The target was 4a-hydroxytetrahydrobiopterin dehydratase from Pseudomonadota, or possibly one domain of it: MMEPTALESSKESARDAALSAAPGWQWSERPPSLFRRFQFGSYGQTRQFLDRLAEQSDALGVQPQNINFGTTYVNVTISASGPNLSESECRLAAELGRLATA

The starting binder was a nanobody of 122 residues: EVQLLESGGGEVQPGGSLRLSCAASGFTFSNFDMSWYRQAPGKQREWVSVITSGGKIDYAESVKGRFTISRDNAKNTLYLQMSSLRAEDTAVYYCTSFSLPLGGYVFIVEYWGQGTLVTVKP

Predicted structure:
């Protein structure tokens, strides 16, 4: 049975930390990334979320890798700029989750 | 220079109708989502309706069935047909445009008009 290397264990710890900090997000690899689809009751709510997303992105200095939206949804992908997601990248995901429930 | 120039506001009795127009220039109109917002005295600005660049339409619940949004890309003009007007529809109405180019970067492009006043007499 192959045991994970120290690097593999460090990446598993980083994944677990990211998902703990940002509940409701989906994890993916190459690079480490968080994805979430946000849904809203109207275009007005969707636009309000996009405005708040832009403010948080600027405040935290984190550029989402991808944003896709329609009249009632926003899909956000936040990808690691380094080997793992940074604290700021995870914080953006967490803040967007809070904004969507507020 | 970008311009959004609203017209068609005025005074109307409850149950009446008005048609707002917004003449746009200085940007590629057909690439933008076009919206109406309104702001009543002492209240926060609220979204009223959208017609997207792809032609999808949505309305705030308070105006569904009474307001109709449309656009004419050949004339660079946005419209709002308002019917069955109520006192609570009294507000300054703003034409707005919005684009998030390329879908990657958070690079919002947004323009606002000066507004046109709609007054529904109580």
């Amino acid at each position: 049975m192959m045991e994970p290397t120290a690097l593999e264990s460090s990446k598993e710890s980083a994944r677990d930390a990211a998902l703990s900090a940002a509940p409701g997000w989906q994890w993916s690899e190459r690079p480490p990334s968080l994805f979430r689809r946000f849904q809203f009751g109207s275009y007005g709510q969707t636009r309000q979320f996009l405005d708040r997303l832009a403010e948080q992105s600027d405040a935290l200095g984190v550029q989402p890798q991808n944003i896709n939206f329609g009249t009632t949804y926003v899909n956000v992908t936040i990808s690691a700029s380094g080997p793992n997601l940074s604290e700021s990248e995870c914080r953006l995901a967490a803040e967007l989750g809070r904004l969507a429930t507020a | 220079e970008v311009q959004l120039l609203e017209s068609g506001g005025g005074e109307v009795q409850p149950g009446g109708s008005l048609r707002l127009s917004c003449a746009a220039s200085g940007f590629t109109f057909s690439n933008f989502d076009m919206s109406w917002y309104r702001q009543a005295p002492g209240k926060q600005r609220e979204w009223v309706s959208v017609i997207t660049s792809g032609g999808k339409i949505d309305y705030a619940e308070s105006v569904k069935g009474r307001f109709t949004i449309s656009r004419d890309n050949a004339k660079n003009t946005l419209y709002l047909q308002m019917s069955s007007l109520r006192a609570e529809d009294t507000a300054v109405y703003y034409c707005t445009s919005f684009s998030l180019p390329l879908g990657g970067y958070v690079f919002i492009v947004e323009y606002w008009g000066q507004g046109t006043l709609v007054t529904v007499k109580p």

The site combined a helical stretch of the target, from Y43 to S57, with a strand carrying Q65, N66, I67 and F69 and the adjoining loops. Numbering is sequential along each chain and follows no antibody scheme.

The nanobody's CDR3 loop laid F98, L100, V106 and I108 across the helix and strand, and its E110 formed a salt bridge with target R47. Framework W47 and the CDR2 residues V50 and D58 gathered around target Y43.

All structures and binding effects here were predicted rather than measured, so they are plausible estimates at best. Each variant was built on and compared with the best design so far, called the reference, and its substitutions were kept only if it came out ahead.

G104V, in CDR3, was predicted to bind far worse. The glycine had lain lightly against target residues P64 to I67, and with valine the nanobody could not be placed reliably. A branched side chain may have crowded the strand or prevented a backbone turn that glycine allows.

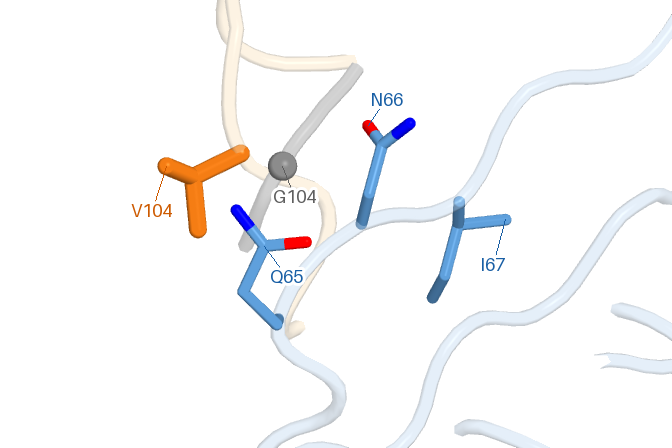
G104V is shown with the old residue in gray, the new side chain in orange and target Q65, N66 and I67 in blue. Dashes in these pictures mark polar contacts in a single prediction; a bond that most other predictions lack is treated as absent in the text.

With L100I and V106I together, the modelled interaction got much weaker. Binder L100 had rested on target I67 and F69, while V106 sat among target L53, A54, S57, P64 and I67. The new arrangement was uncertain. Both substitutions preserved hydrophobicity, which suggests a problem of shape at one position or both.

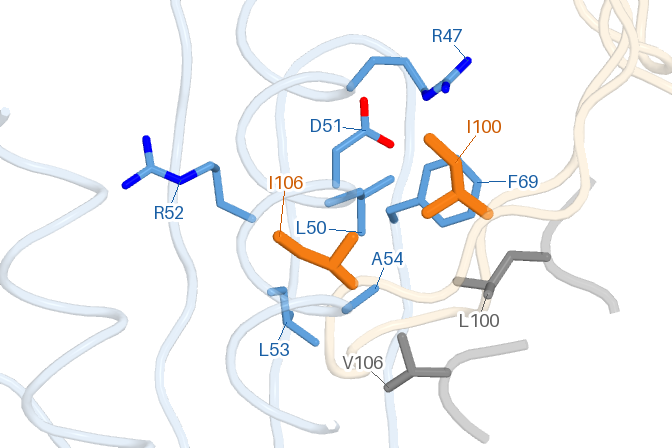
L100I and V106I are overlaid on the earlier pose, near target L50, L53, A54 and F69.

The variant carrying V50I and I108V was predicted to bind far worse. It added a carbon where the binder met target Y43 and removed one where it met target A54. No trustworthy complex emerged to show whether crowding or lost packing was responsible.

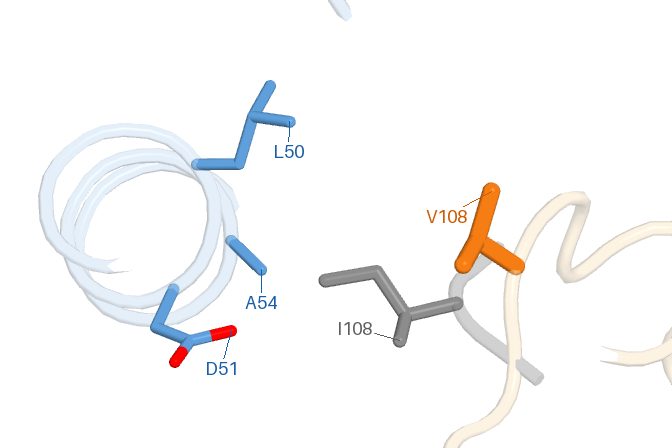
I108V is overlaid on the earlier pose, beside target L50, D51 and A54.

Combining F98L with V106W greatly weakened the modelled interaction. The ring of binder F98 had lain against target R47, L50 and F69. Leucine offers less surface there, and tryptophan may have been too large for the valine's niche, but the variant's placement was too doubtful to confirm either idea.

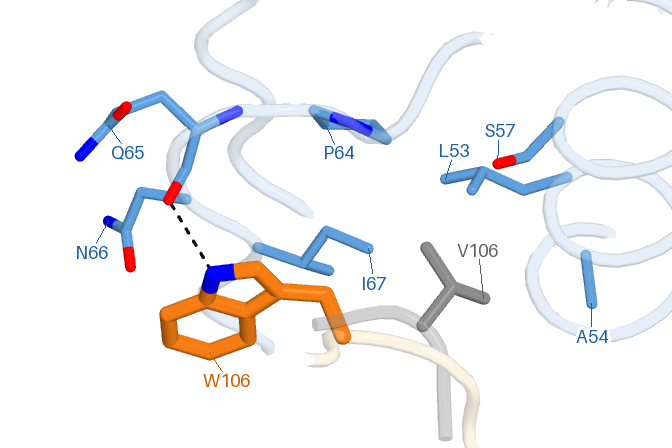
V106W is shown with target L53, A54, S57, P64 and I67.

For V106P with I108L, predicted binding was far worse. Both original residues had touched target A54, and the new contacts could not be established. Proline restricts the backbone and leucine moves a side-chain branch outward, so either could have disturbed the fit against the helix.

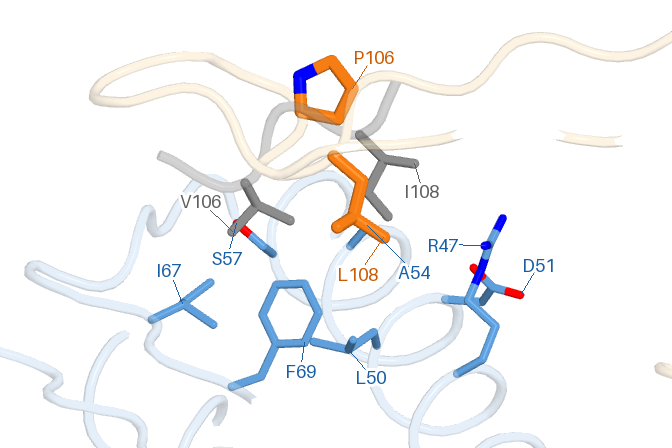
V106P and I108L appear near target L50, D51, A54, S57 and I67.

D58A and V106M made the modelled interaction much weaker. Alanine removed the carboxylate with which binder D58 had hydrogen-bonded to the backbone of target Y43, while methionine replaced a compact side chain with a long, flexible one. The binding geometry became uncertain, and the two effects could not be separated.

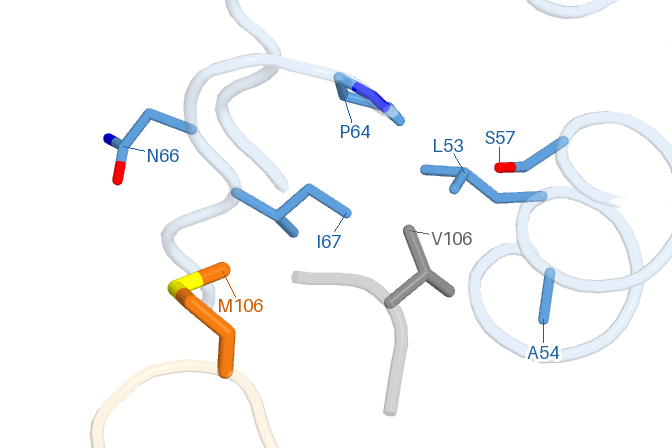
V106M is overlaid on the earlier pose, among target L53, A54, S57, P64 and I67.

I108L alone was predicted to bind far worse. Merely rearranging the carbons that had met target A54 left the nanobody without a dependable placement, suggesting that isoleucine's shape mattered. This substitution could also account for the earlier result with V106P, which therefore said little about proline.

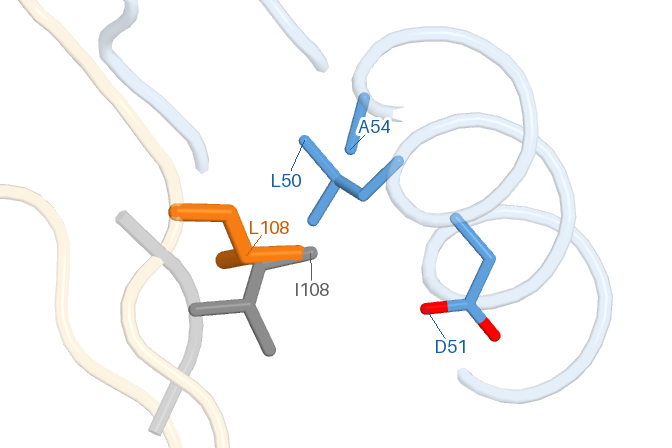
I108L is shown beside target L50, D51 and A54.

When V50L was paired with L100F, the modelled interaction got far weaker. Both side chains grew, one facing target Y43 and the other target I67 and F69. Overfilling was a plausible cause, although there was no reliable complex in which to check it.

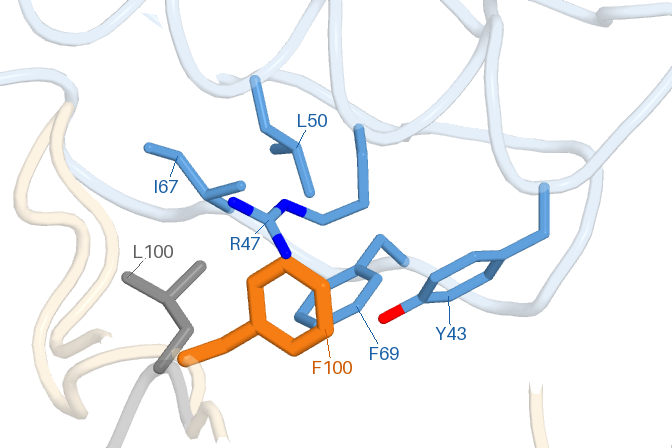
L100F is overlaid on the earlier pose, near target Y43, R47, L50, I67 and F69.

P101R, in CDR3, was predicted to bind far better, and this variant became the reference. Neither proline nor arginine made a steady target contact, but other binder residues gained some: L100 with target L50, L102 with target Q63, and D58 with target T71. Binder D58 lost its hydrogen bond to target Y43, and Y105 stopped packing against target Q63. The benefit was probably indirect, perhaps because removing proline let the loop settle differently.

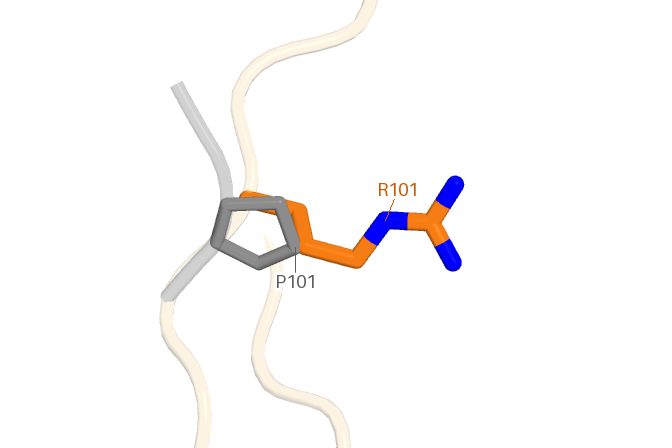
P101R is shown with the old binder overlaid on the new pose and no target residue close enough to draw.

With K56D and Y105G, the modelled interaction got stronger, and both were carried forward. Binder position 56, in CDR2, only grazed target T71 before and after. Glycine at 105 gave up the tyrosine's contact with the target's own D58 but kept the backbone hydrogen bond to target Q63. Binder L102 gained contacts with target N66 and I67, while V106 lost a backbone hydrogen bond to target S57. A more flexible loop may have fitted the strand better, though the charge reversal could also have contributed.

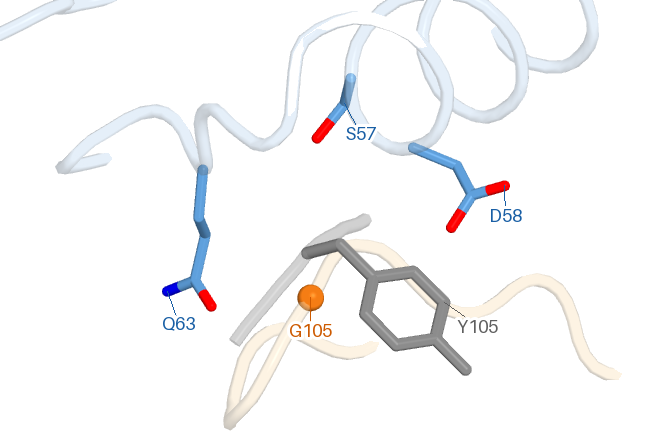
Y105G is shown with target S57, D58 and Q63.

S35L with V106Y was predicted to bind worse. The leucine, in CDR1, made fuller contact with target Y43, and the tyrosine packed against target P64 and hydrogen-bonded to its backbone. However, position 106 lost target L53 and S57, and binder L100 lost target L50. The losses along the helix may have outweighed the gains.

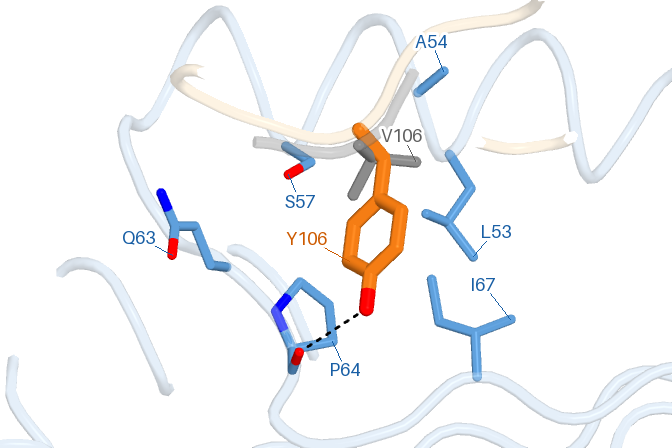
V106Y appears among target L53, A54, S57, P64 and I67.

The pair F32Y and V106L weakened the modelled interaction. Binder position 32 had no lasting target contact in either form. Leucine kept the valine's partners and added target P64, and binder D58 regained its bond to target Y43. Yet binder G103 and G104 lost their backbone hydrogen bonds to target Q63, and L100 left target L50, as though the larger residue had displaced the loop.

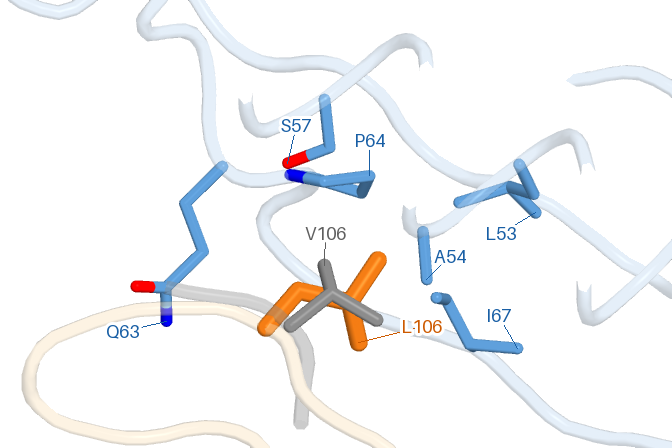
V106L appears among target L53, A54, S57, Q63, P64 and I67.

A variant with L100I and E110M was predicted to bind worse. Isoleucine retained target L50 and F69 but no longer reached I67. Uncharged methionine only brushed target R47, where glutamate had formed a salt bridge. Either loss could explain the result.

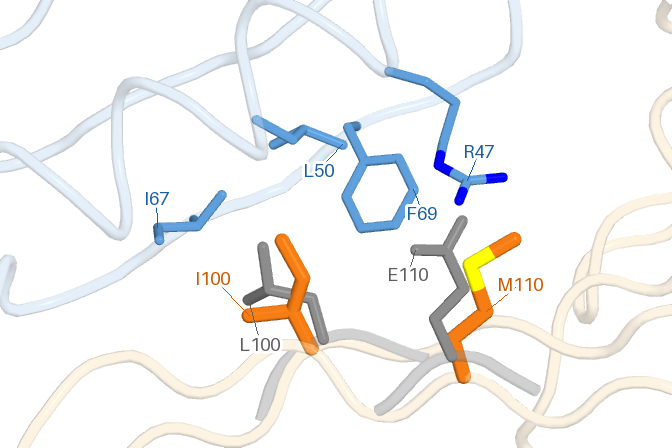
L100I and E110M are shown with target R47, L50, I67 and F69.

After the substitutions D58T and F98E, the modelled interaction was much weaker. Binder D58 had leaned on target T71, and F98 on target R47, L50 and F69. Putting a charge on that largely nonpolar patch may have been costly, but the variant had no credible placement and the threonine could share the blame.

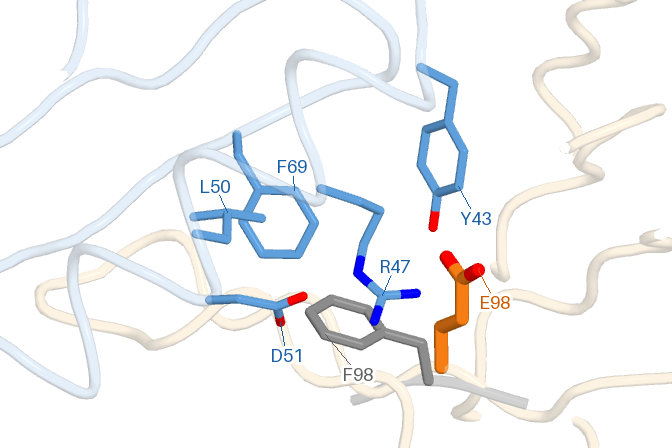
F98E is overlaid on the earlier pose, near target Y43, R47, L50, D51 and F69.

V50D together with E110Q was predicted to bind far worse. Aspartate introduced a charge where valine had met the ring of target Y43, and glutamine removed the charge that had paired with target R47. Both seemed chemically unfavorable, though the resulting contacts were unresolved.

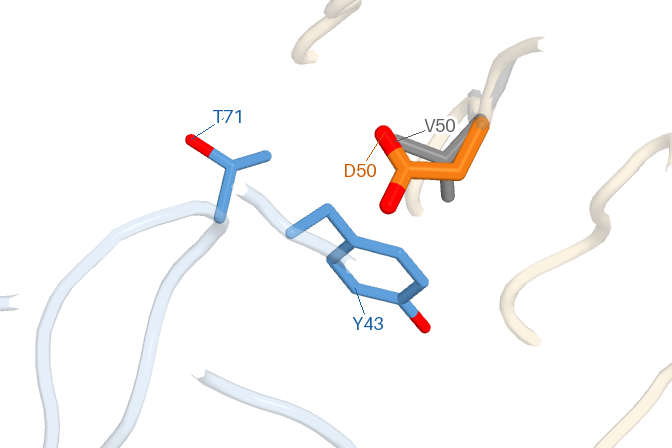
V50D is overlaid on the earlier pose, beside target Y43 and T71.

S35M and L102S left the modelled interaction far weaker. Methionine made closer contact with target Y43, but serine only skimmed target Q63 and I67, where leucine had pressed against both and against N66. Binder L100 also lost target L50, and G103 lost its hydrogen bond to target Q63. Reduced packing along the strand was a likely cause, although a cost from enlarging position 35 remained possible.

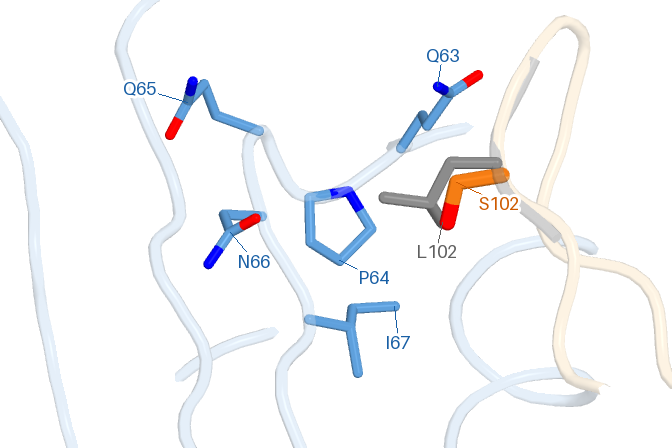
L102S is shown alongside target Q63 through I67.

D33F with V109I was predicted to bind better and became the reference. In CDR1, the aspartate had hardly reached target Y43 and F69, whereas phenylalanine lay against both rings and G70. Binder W47 gained contact with target G44, and D58 recovered its hydrogen bond to the backbone of target Y43. Position 109 made no steady target contact either way, so the new aromatic packing was the likelier explanation, though it was not tested alone.

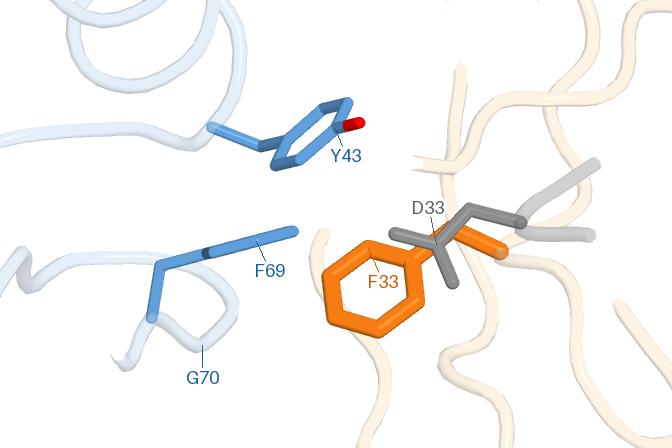
D33F is shown with target Y43, F69 and G70.

F98E by itself made the modelled interaction weaker. Glutamate formed a salt bridge with target R47 and a hydrogen bond with target Y43, but lost the ring's contacts with L50 and F69. Binder I108 also shifted from target A54 to L50. The polar bonds apparently did not repay the lost packing and the cost of stripping water from a charge.

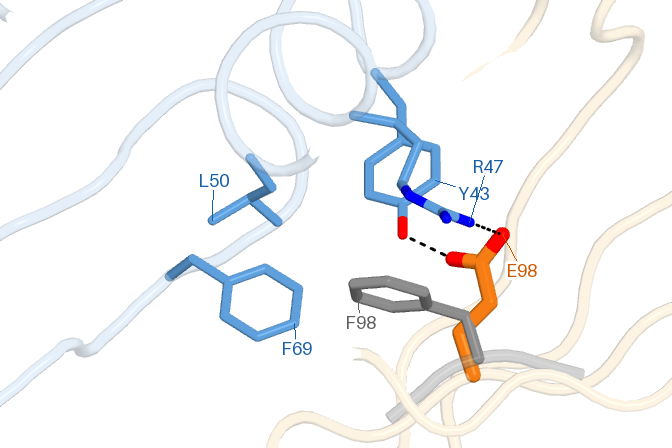
F98E is shown with target Y43, R47, L50 and F69.

The variant combining T52V and G105Y was predicted to bind worse. Binder position 52 still only grazed target T71, and position 105 kept its backbone hydrogen bond to target Q63. Binder V50 took over from D58 against target T71, and V106 gained target P64. These small shifts did not explain the outcome. It agreed with a preference for glycine at 105, but that position was never changed alone.

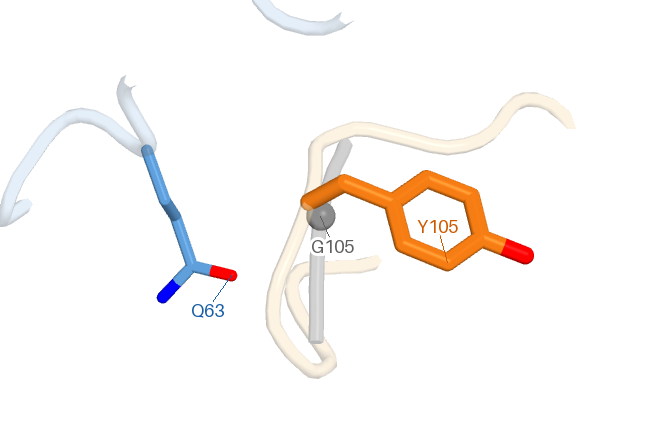
G105Y is shown beside target Q63.

The best design overall carried D33F, K56D, P101R, Y105G and V109I, and was predicted to bind far better than the starting nanobody: EVQLLESGGGEVQPGGSLRLSCAASGFTFSNFFMSWYRQAPGKQREWVSVITSGGDIDYAESVKGRFTISRDNAKNTLYLQMSSLRAEDTAVYYCTSFSLRLGGGVFIIEYWGQGTLVTVKP

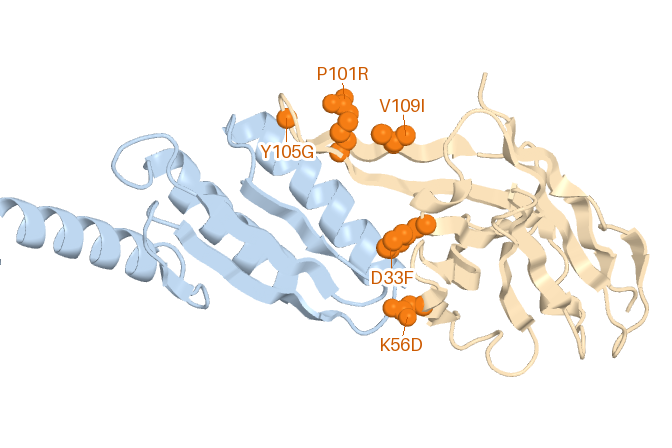
The final complex is shown with the target in pale blue, the binder in pale orange and the side chains that differ from the start as orange spheres.

Against this target, the predictions favored closely fitted hydrophobic side chains across the helix and strand. These were an aromatic F98 against target R47, L50 and F69, leucines at 100 and 102 along the strand, a compact V106 between helix and strand, and I108 against target D51 and A54. Around target Y43, they favored nonpolar F33, W47 and V50. The preferred polar contacts were binder D58 bonding to the backbone of target Y43, an acidic E110 opposite target R47, and the backbone of glycines 103 to 105 bonding to target Q63. Arginine in place of proline at 101 gave the only gain traced to a single substitution, despite making no steady contact itself.

The predictions argued most directly against valine at binder position 104, leucine at 108 and glutamate at 98. With less certainty, because the substitutions came in pairs, they also discouraged enlarging positions 35 or 106, replacing V50, D58 or L100, shrinking L102 and neutralizing E110. Added contacts were a poor guide on their own, since several variants gained some while losing established ones and were predicted to bind worse.